Designing a minibinder against a DUF3575 domain-containing protein

The target is a DUF3575 domain-containing protein from Archangium gephyra.

Target sequence: MMTFLAEAAVSLSLTVLPLVTHSPQPAPQATLNVLTVNPADLLSGIASIEYERVVAPWLGLSGGVAVWSFRGILLPGGEPSFVGLAPELGARFHLMSNAPGGFWLGPTVMVGALFAREGGELARNWSWGVALAAGYTFILDEHLVFQIGGSSGVIDHGEGIVWSPRLRLALGVTF

Starting minibinder: MKRRIARLASRYQEVQTERTFAHLEIFAEAAKDGGDSATEIIQKLLEVNRAFYKRMEKIEKEE

All structures and changes in binding described here come from computation, and none has been measured.

Round 1. What happens when the binder changes from F to K at position 27?

Result: The design ranks worse than the parent, the best design so far. In the binder's first helix, F27 rests against the target's L167 and L169. With lysine, the complex cannot be modelled reliably, plausibly because a charged side chain is a poor partner for leucines. F27 stays.

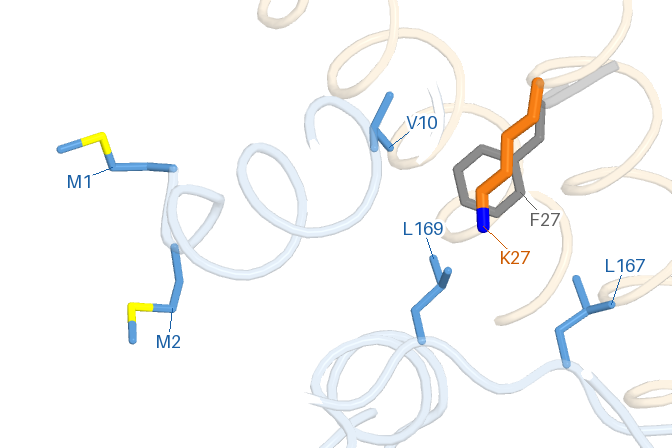
F to K at position 27 near target L167 and L169, with the old side chain gray, the new one orange and target residues blue. These views use one predicted model apiece and draw its polar contacts as dashes; some don't hold up in repeat predictions, and the text doesn't count them.

Round 2. How does A to N at position 9 fare?

Result: Predicted binding is about the same. A9, in the first helix, touches target H157. Asparagine keeps that contact, reaches L114 and hydrogen bonds to N125 and H157. However, the binder shifts, and its Q16 loses a hydrogen bond to the backbone of target S44. Gains and losses may cancel, and the parent is kept.

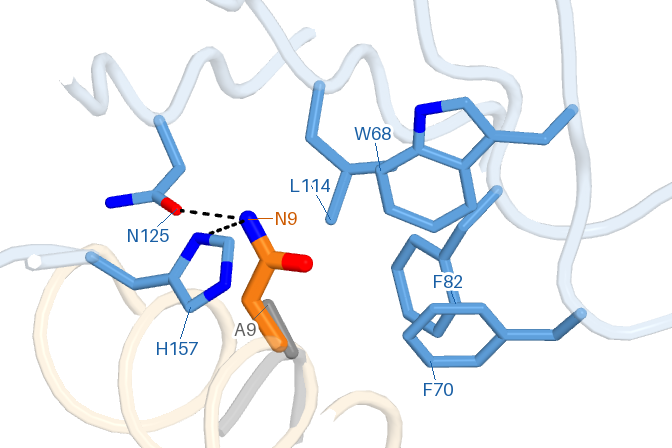
A to N at position 9, with target L114, N125 and H157.

Round 3. What about A to R at position 9?

Result: This is a poorer predicted binder. Alanine sits against target H157, but arginine yields no dependable binding arrangement to inspect. A long, charged side chain may be hard to accommodate here. The mutation is dropped.

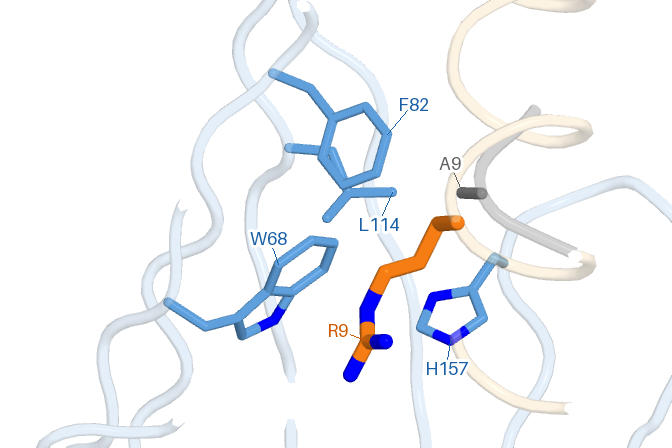
A to R at position 9, with target F82, L114 and H157.

Round 4. What does I to F at position 5 do?

Result: The ranking hardly moves. Early in the first helix, I5 lies on target L114, A116 and A123. Phenylalanine covers these and extends to F82, F115, R124 and N125, while the binder's M1 loses touch with A123. The patch takes a ring, but wider coverage brings no clear gain, so the parent stands.

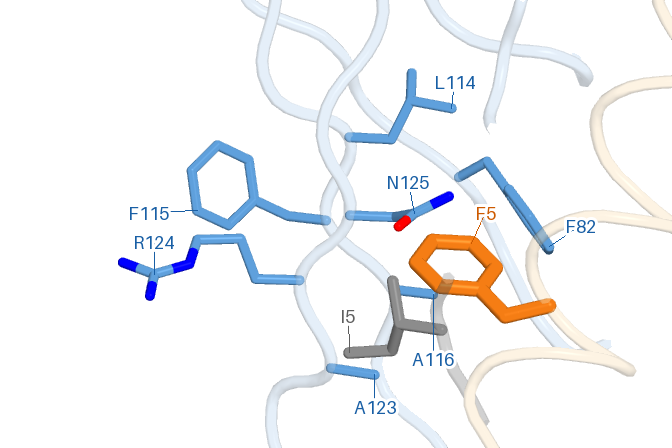
I to F at position 5, with target F82, L114, A116 and A123.

Round 5. How does the design respond to F to S at position 27?

Result: The mutation is predicted to weaken binding and is discarded. As with lysine, no trustworthy complex emerges. Serine is small and polar, so it probably cannot replace the hydrophobic cover that F27 gives target L167 and L169.

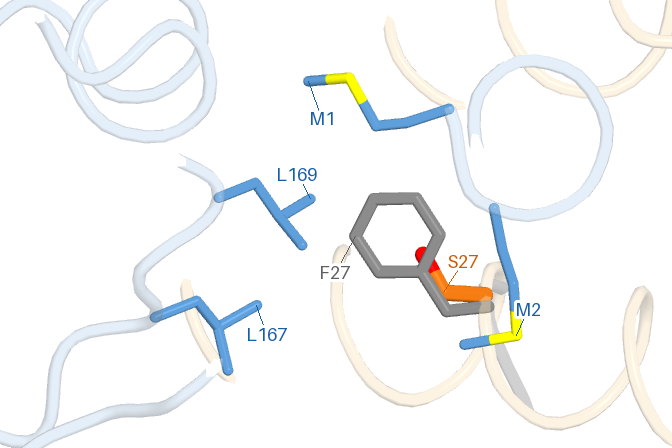
F to S at position 27, overlaid on the parent's pose, with target L167 and L169.

Round 6. What comes of R to K at position 3?

Result: The design ranks level with the parent, which is retained. R3, at the start of the first helix, forms a salt bridge with target E159. Lysine keeps the positive charge but only grazes E159, suggesting that this bridge contributes little.

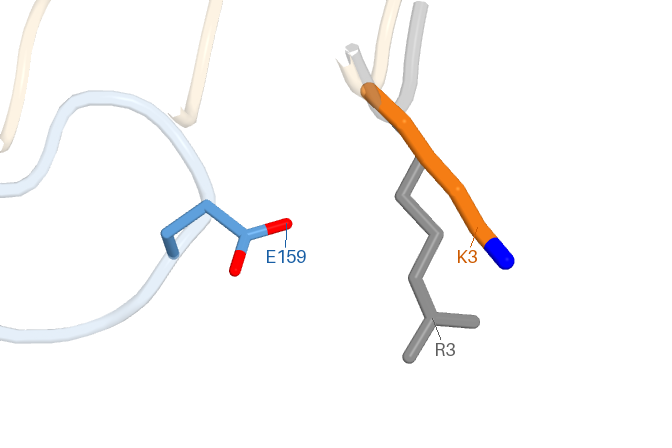
R to K at position 3, with target E159.

Round 7. And F to L at position 27?

Result: Predicted binding is essentially unchanged. Leucine only brushes target L167 and L169, where phenylalanine packs against them. Given the lysine and serine outcomes, hydrophobic character seems to matter more here than the ring itself. The parent keeps F27.

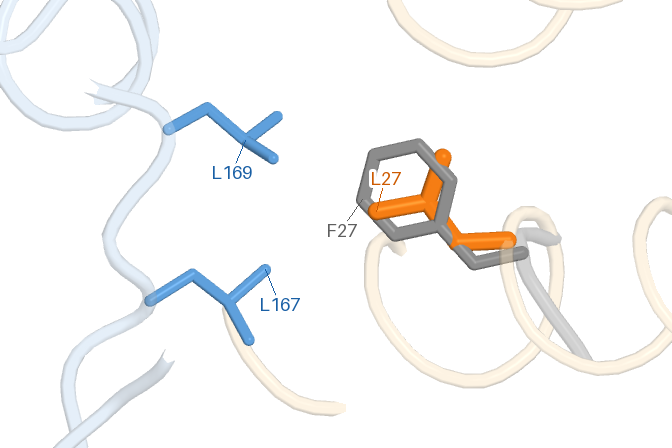
F to L at position 27, with the old binder overlaid on the new pose beside target L167 and L169.

Round 8. What is the effect of E to R at position 57?

Result: The modelled interface is neither better nor worse. E57, late in the second helix, makes only glancing contact with target R71. Arginine puts a like charge near R71 without evident cost, perhaps because flexible side chains at the rim can avoid each other. It is not adopted.

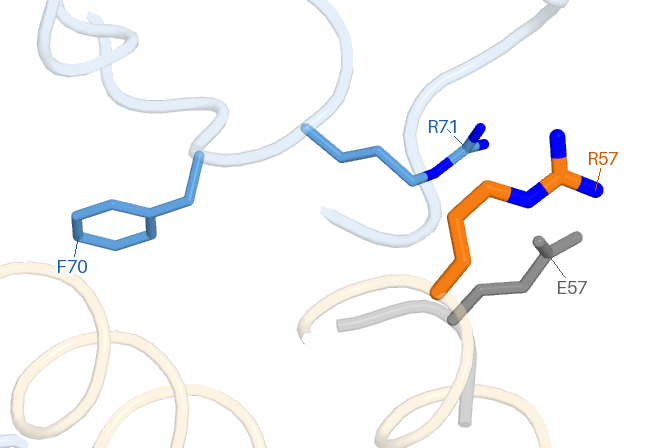
E to R at position 57, with target F70 and R71.

Round 9. How does N to F at position 49 turn out?

Result: The design ranks far worse. From the second helix, N49 hydrogen bonds to the backbone of target L43. Phenylalanine's side chain cannot make that bond and needs more room, and either could explain why no reliable complex is found. N49 stays.

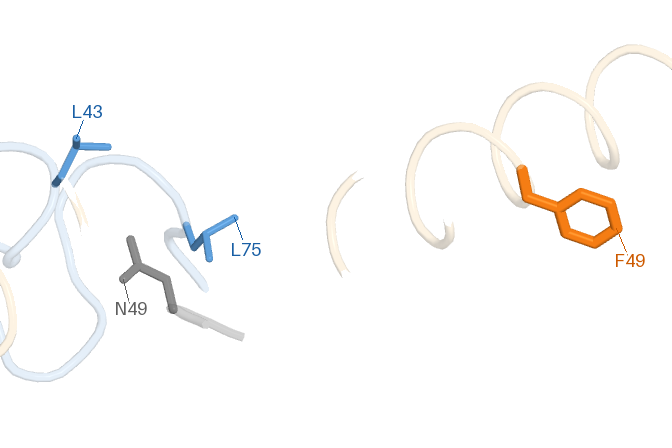
N to F at position 49, overlaid on the parent's pose, with target L43 and L75.

Round 10. What follows from R to K at position 50?

Result: There is no real change in predicted binding. Neither side chain at this second-helix position touches the target consistently, so trading one positive residue for another may matter little. The binder's L24 picks up target L167, but the parent remains.

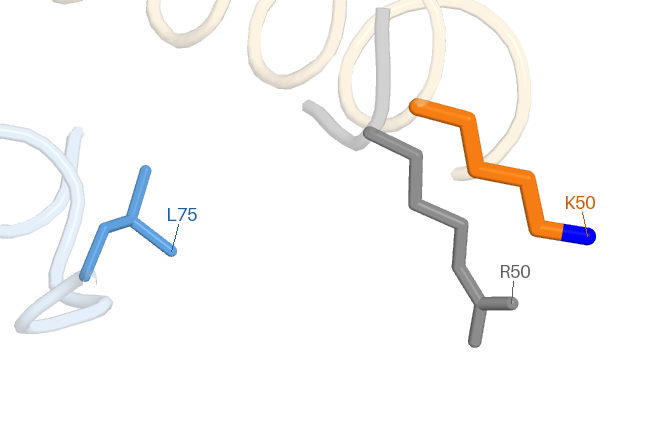
R to K at position 50, with target L75.

Round 11. What happens with I to L at position 5?

Result: The modelled interface improves, and this design becomes the parent. Leucine keeps isoleucine's contacts with target L114, A116 and A123 and adds F82, F115, R124 and N125. Elsewhere, binder E14, Q16 and T17 gain packing against target V162, F70 and W163, respectively.

Phenylalanine reached the same residues without a benefit, so coverage alone is not the explanation. Leucine may fit the surface more comfortably, and it generally suits a helix better than isoleucine does.

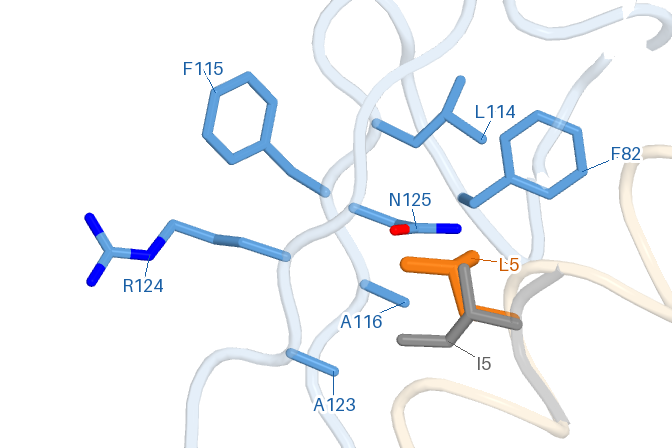
I to L at position 5, with target F82, L114, A116, A123 and N125.

Round 12. How does A to Q at position 9 compare?

Result: It makes a much poorer predicted binder and is rejected. In this parent, A9 touches target F82 and H157. Glutamine hydrogen bonds to H157 and reaches F70 and L114, but gives up F82. Binder E14 also loses its packing on target V162, and Q16 on S44 and F70. The longer side chain may disturb how the helix sits.

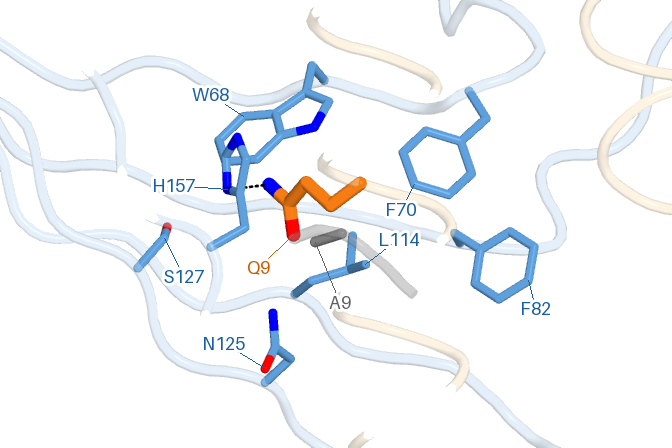
A to Q at position 9, with target F70, F82, L114 and H157.

Round 13. What does R to I at position 4 bring?

Result: The modelled interface deteriorates, so R4 stays. This first-helix arginine only skims target E118 in the parent, and isoleucine has no lasting target contact. Binder L5, L24 and L45 also lose contact with target N125, L167 and L43, respectively. Losing a positive charge near E118 may contribute, though so faint a contact explains little.

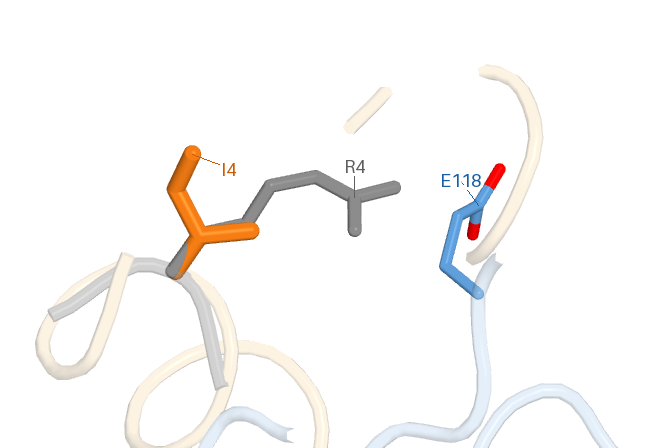
R to I at position 4, with target E118.

Round 14. How about L to Q at position 46?

Result: The design ranks better and takes over as parent, now carrying L5 and Q46. Both the old and new side chains pack from the second helix against target L75, so the contacts do not explain the gain. A polar side chain may suit a partly exposed site beside this loop.

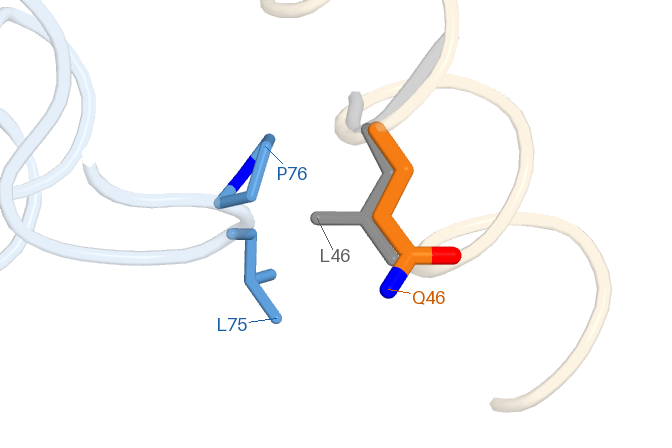
L to Q at position 46, with target L75 and P76.

Round 15. What results from N to E at position 49?

Result: The mutation is predicted to strengthen binding, and E49 joins the parent. Here N49 hydrogen bonds to the backbone of target L43, L74 and L75. Glutamate bonds to the backbone of G72 instead, while still packing on L75. Its longer reach and hydrogen-bond-accepting tip may suit this loop.

The first helix gains too: Q13 packs on target W68, T20 bonds to the backbone of P165, and H23 bonds to S44, although L5 loses F115.

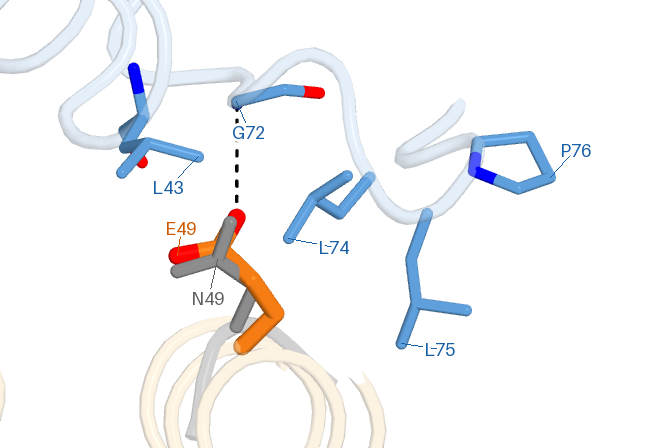
N to E at position 49, with target L43, G72, L74 and L75.

Round 16. Where does E to I at position 49 lead?

Result: The modelled interface deteriorates sharply, and E49 is retained. Isoleucine loses both the bond to target G72 and the packing on L75, and binder R19 loses its bond to the backbone of target F70. Together with the phenylalanine outcome, this suggests that position 49 needs a polar group able to engage the target's backbone.

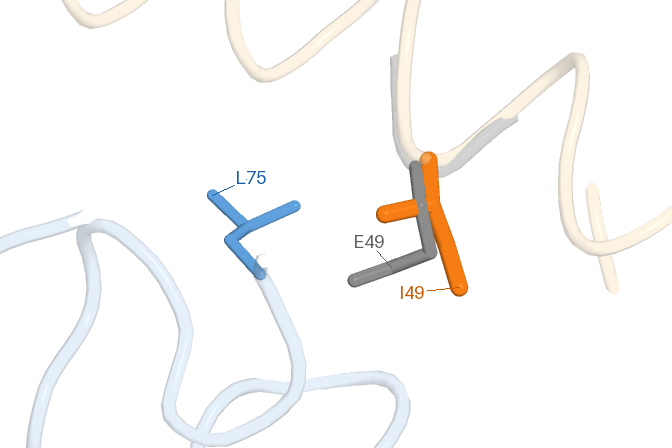
E to I at position 49, with the old binder overlaid on the new pose beside target L75.

Round 17. What happens with A to V at position 9?

Result: The variant ranks worse, so A9 stays. Valine keeps target F82 and H157 and adds L114, but binder Q13 loses target W68 and T20 loses its bond to P165. Even modest extra bulk may displace the helix. Of the larger residues tried here, only asparagine breaks even, in an earlier parent and with a shifted pose, perhaps helped by its hydrogen bonds.

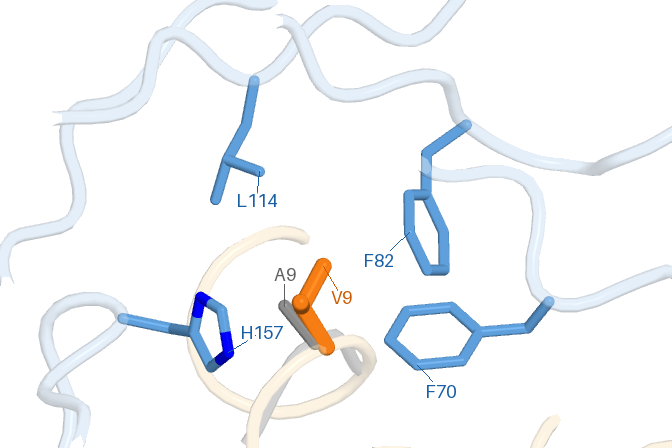
A to V at position 9, with target F82, L114 and H157.

Round 18. How does F to Y at position 21 fare?

Result: Predicted binding stays about where it was. F21, in the first helix, packs on target W163 and P165, whereas tyrosine keeps only P165. Binder Q13, T17 and T20 also give up interactions with target W68, W163 and P165, respectively. The contacts do not reveal why these losses are tolerated, and the parent is kept.

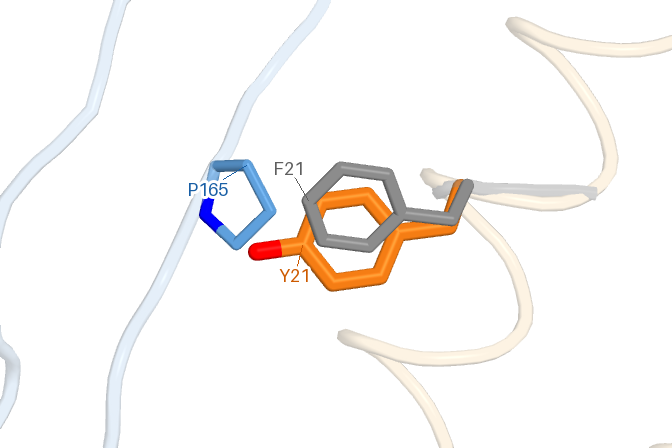
F to Y at position 21, with the old binder overlaid on the new pose beside target P165.

The best design overall comes from round 15 and carries I to L at position 5, L to Q at position 46 and N to E at position 49. It ranks far better than the start, and its interface is predicted with confidence.

Final minibinder: MKRRLARLASRYQEVQTERTFAHLEIFAEAAKDGGDSATEIIQKLQEVERAFYKRMEKIEKEE

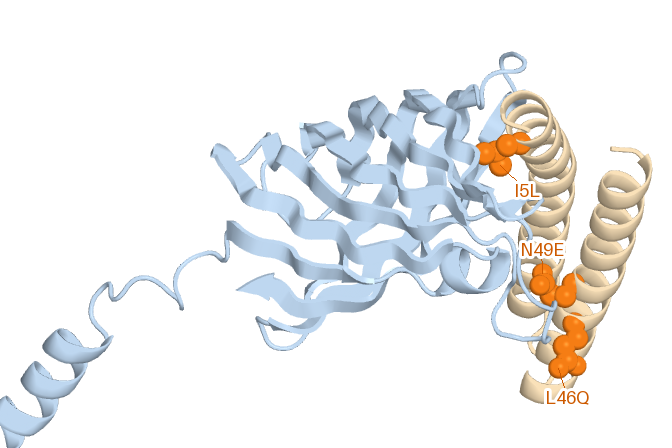
The final complex, with the target pale blue, the binder pale orange and the side chains that differ from the start as orange spheres.

What does this target want from a binder? Along the first helix, the predictions favor leucine at position 5 against target F82, L114, A116 and A123, a small alanine at 9 beside F82 and H157, and a sizeable hydrophobic residue at 27 over L167 and L169. They also favor keeping R4, which forms a salt bridge with target E118 in the final model, and accept either aromatic residue tried at 21. Binder Q13, Q16, T17, R19, T20 and H23 supply hydrogen bonds, many to the target's backbone, though none is tested by mutation.

On the second helix, the predictions favor polar side chains facing the target's loop around G72 to L75: glutamate at 49, bonded to the backbone of G72, and glutamine at 46, which bonds to the backbone of L74 in the final model. They argue against hydrophobic replacements at 49, lysine or serine at 27, isoleucine at 4 and most extra bulk at 9, even when that bulk adds contacts.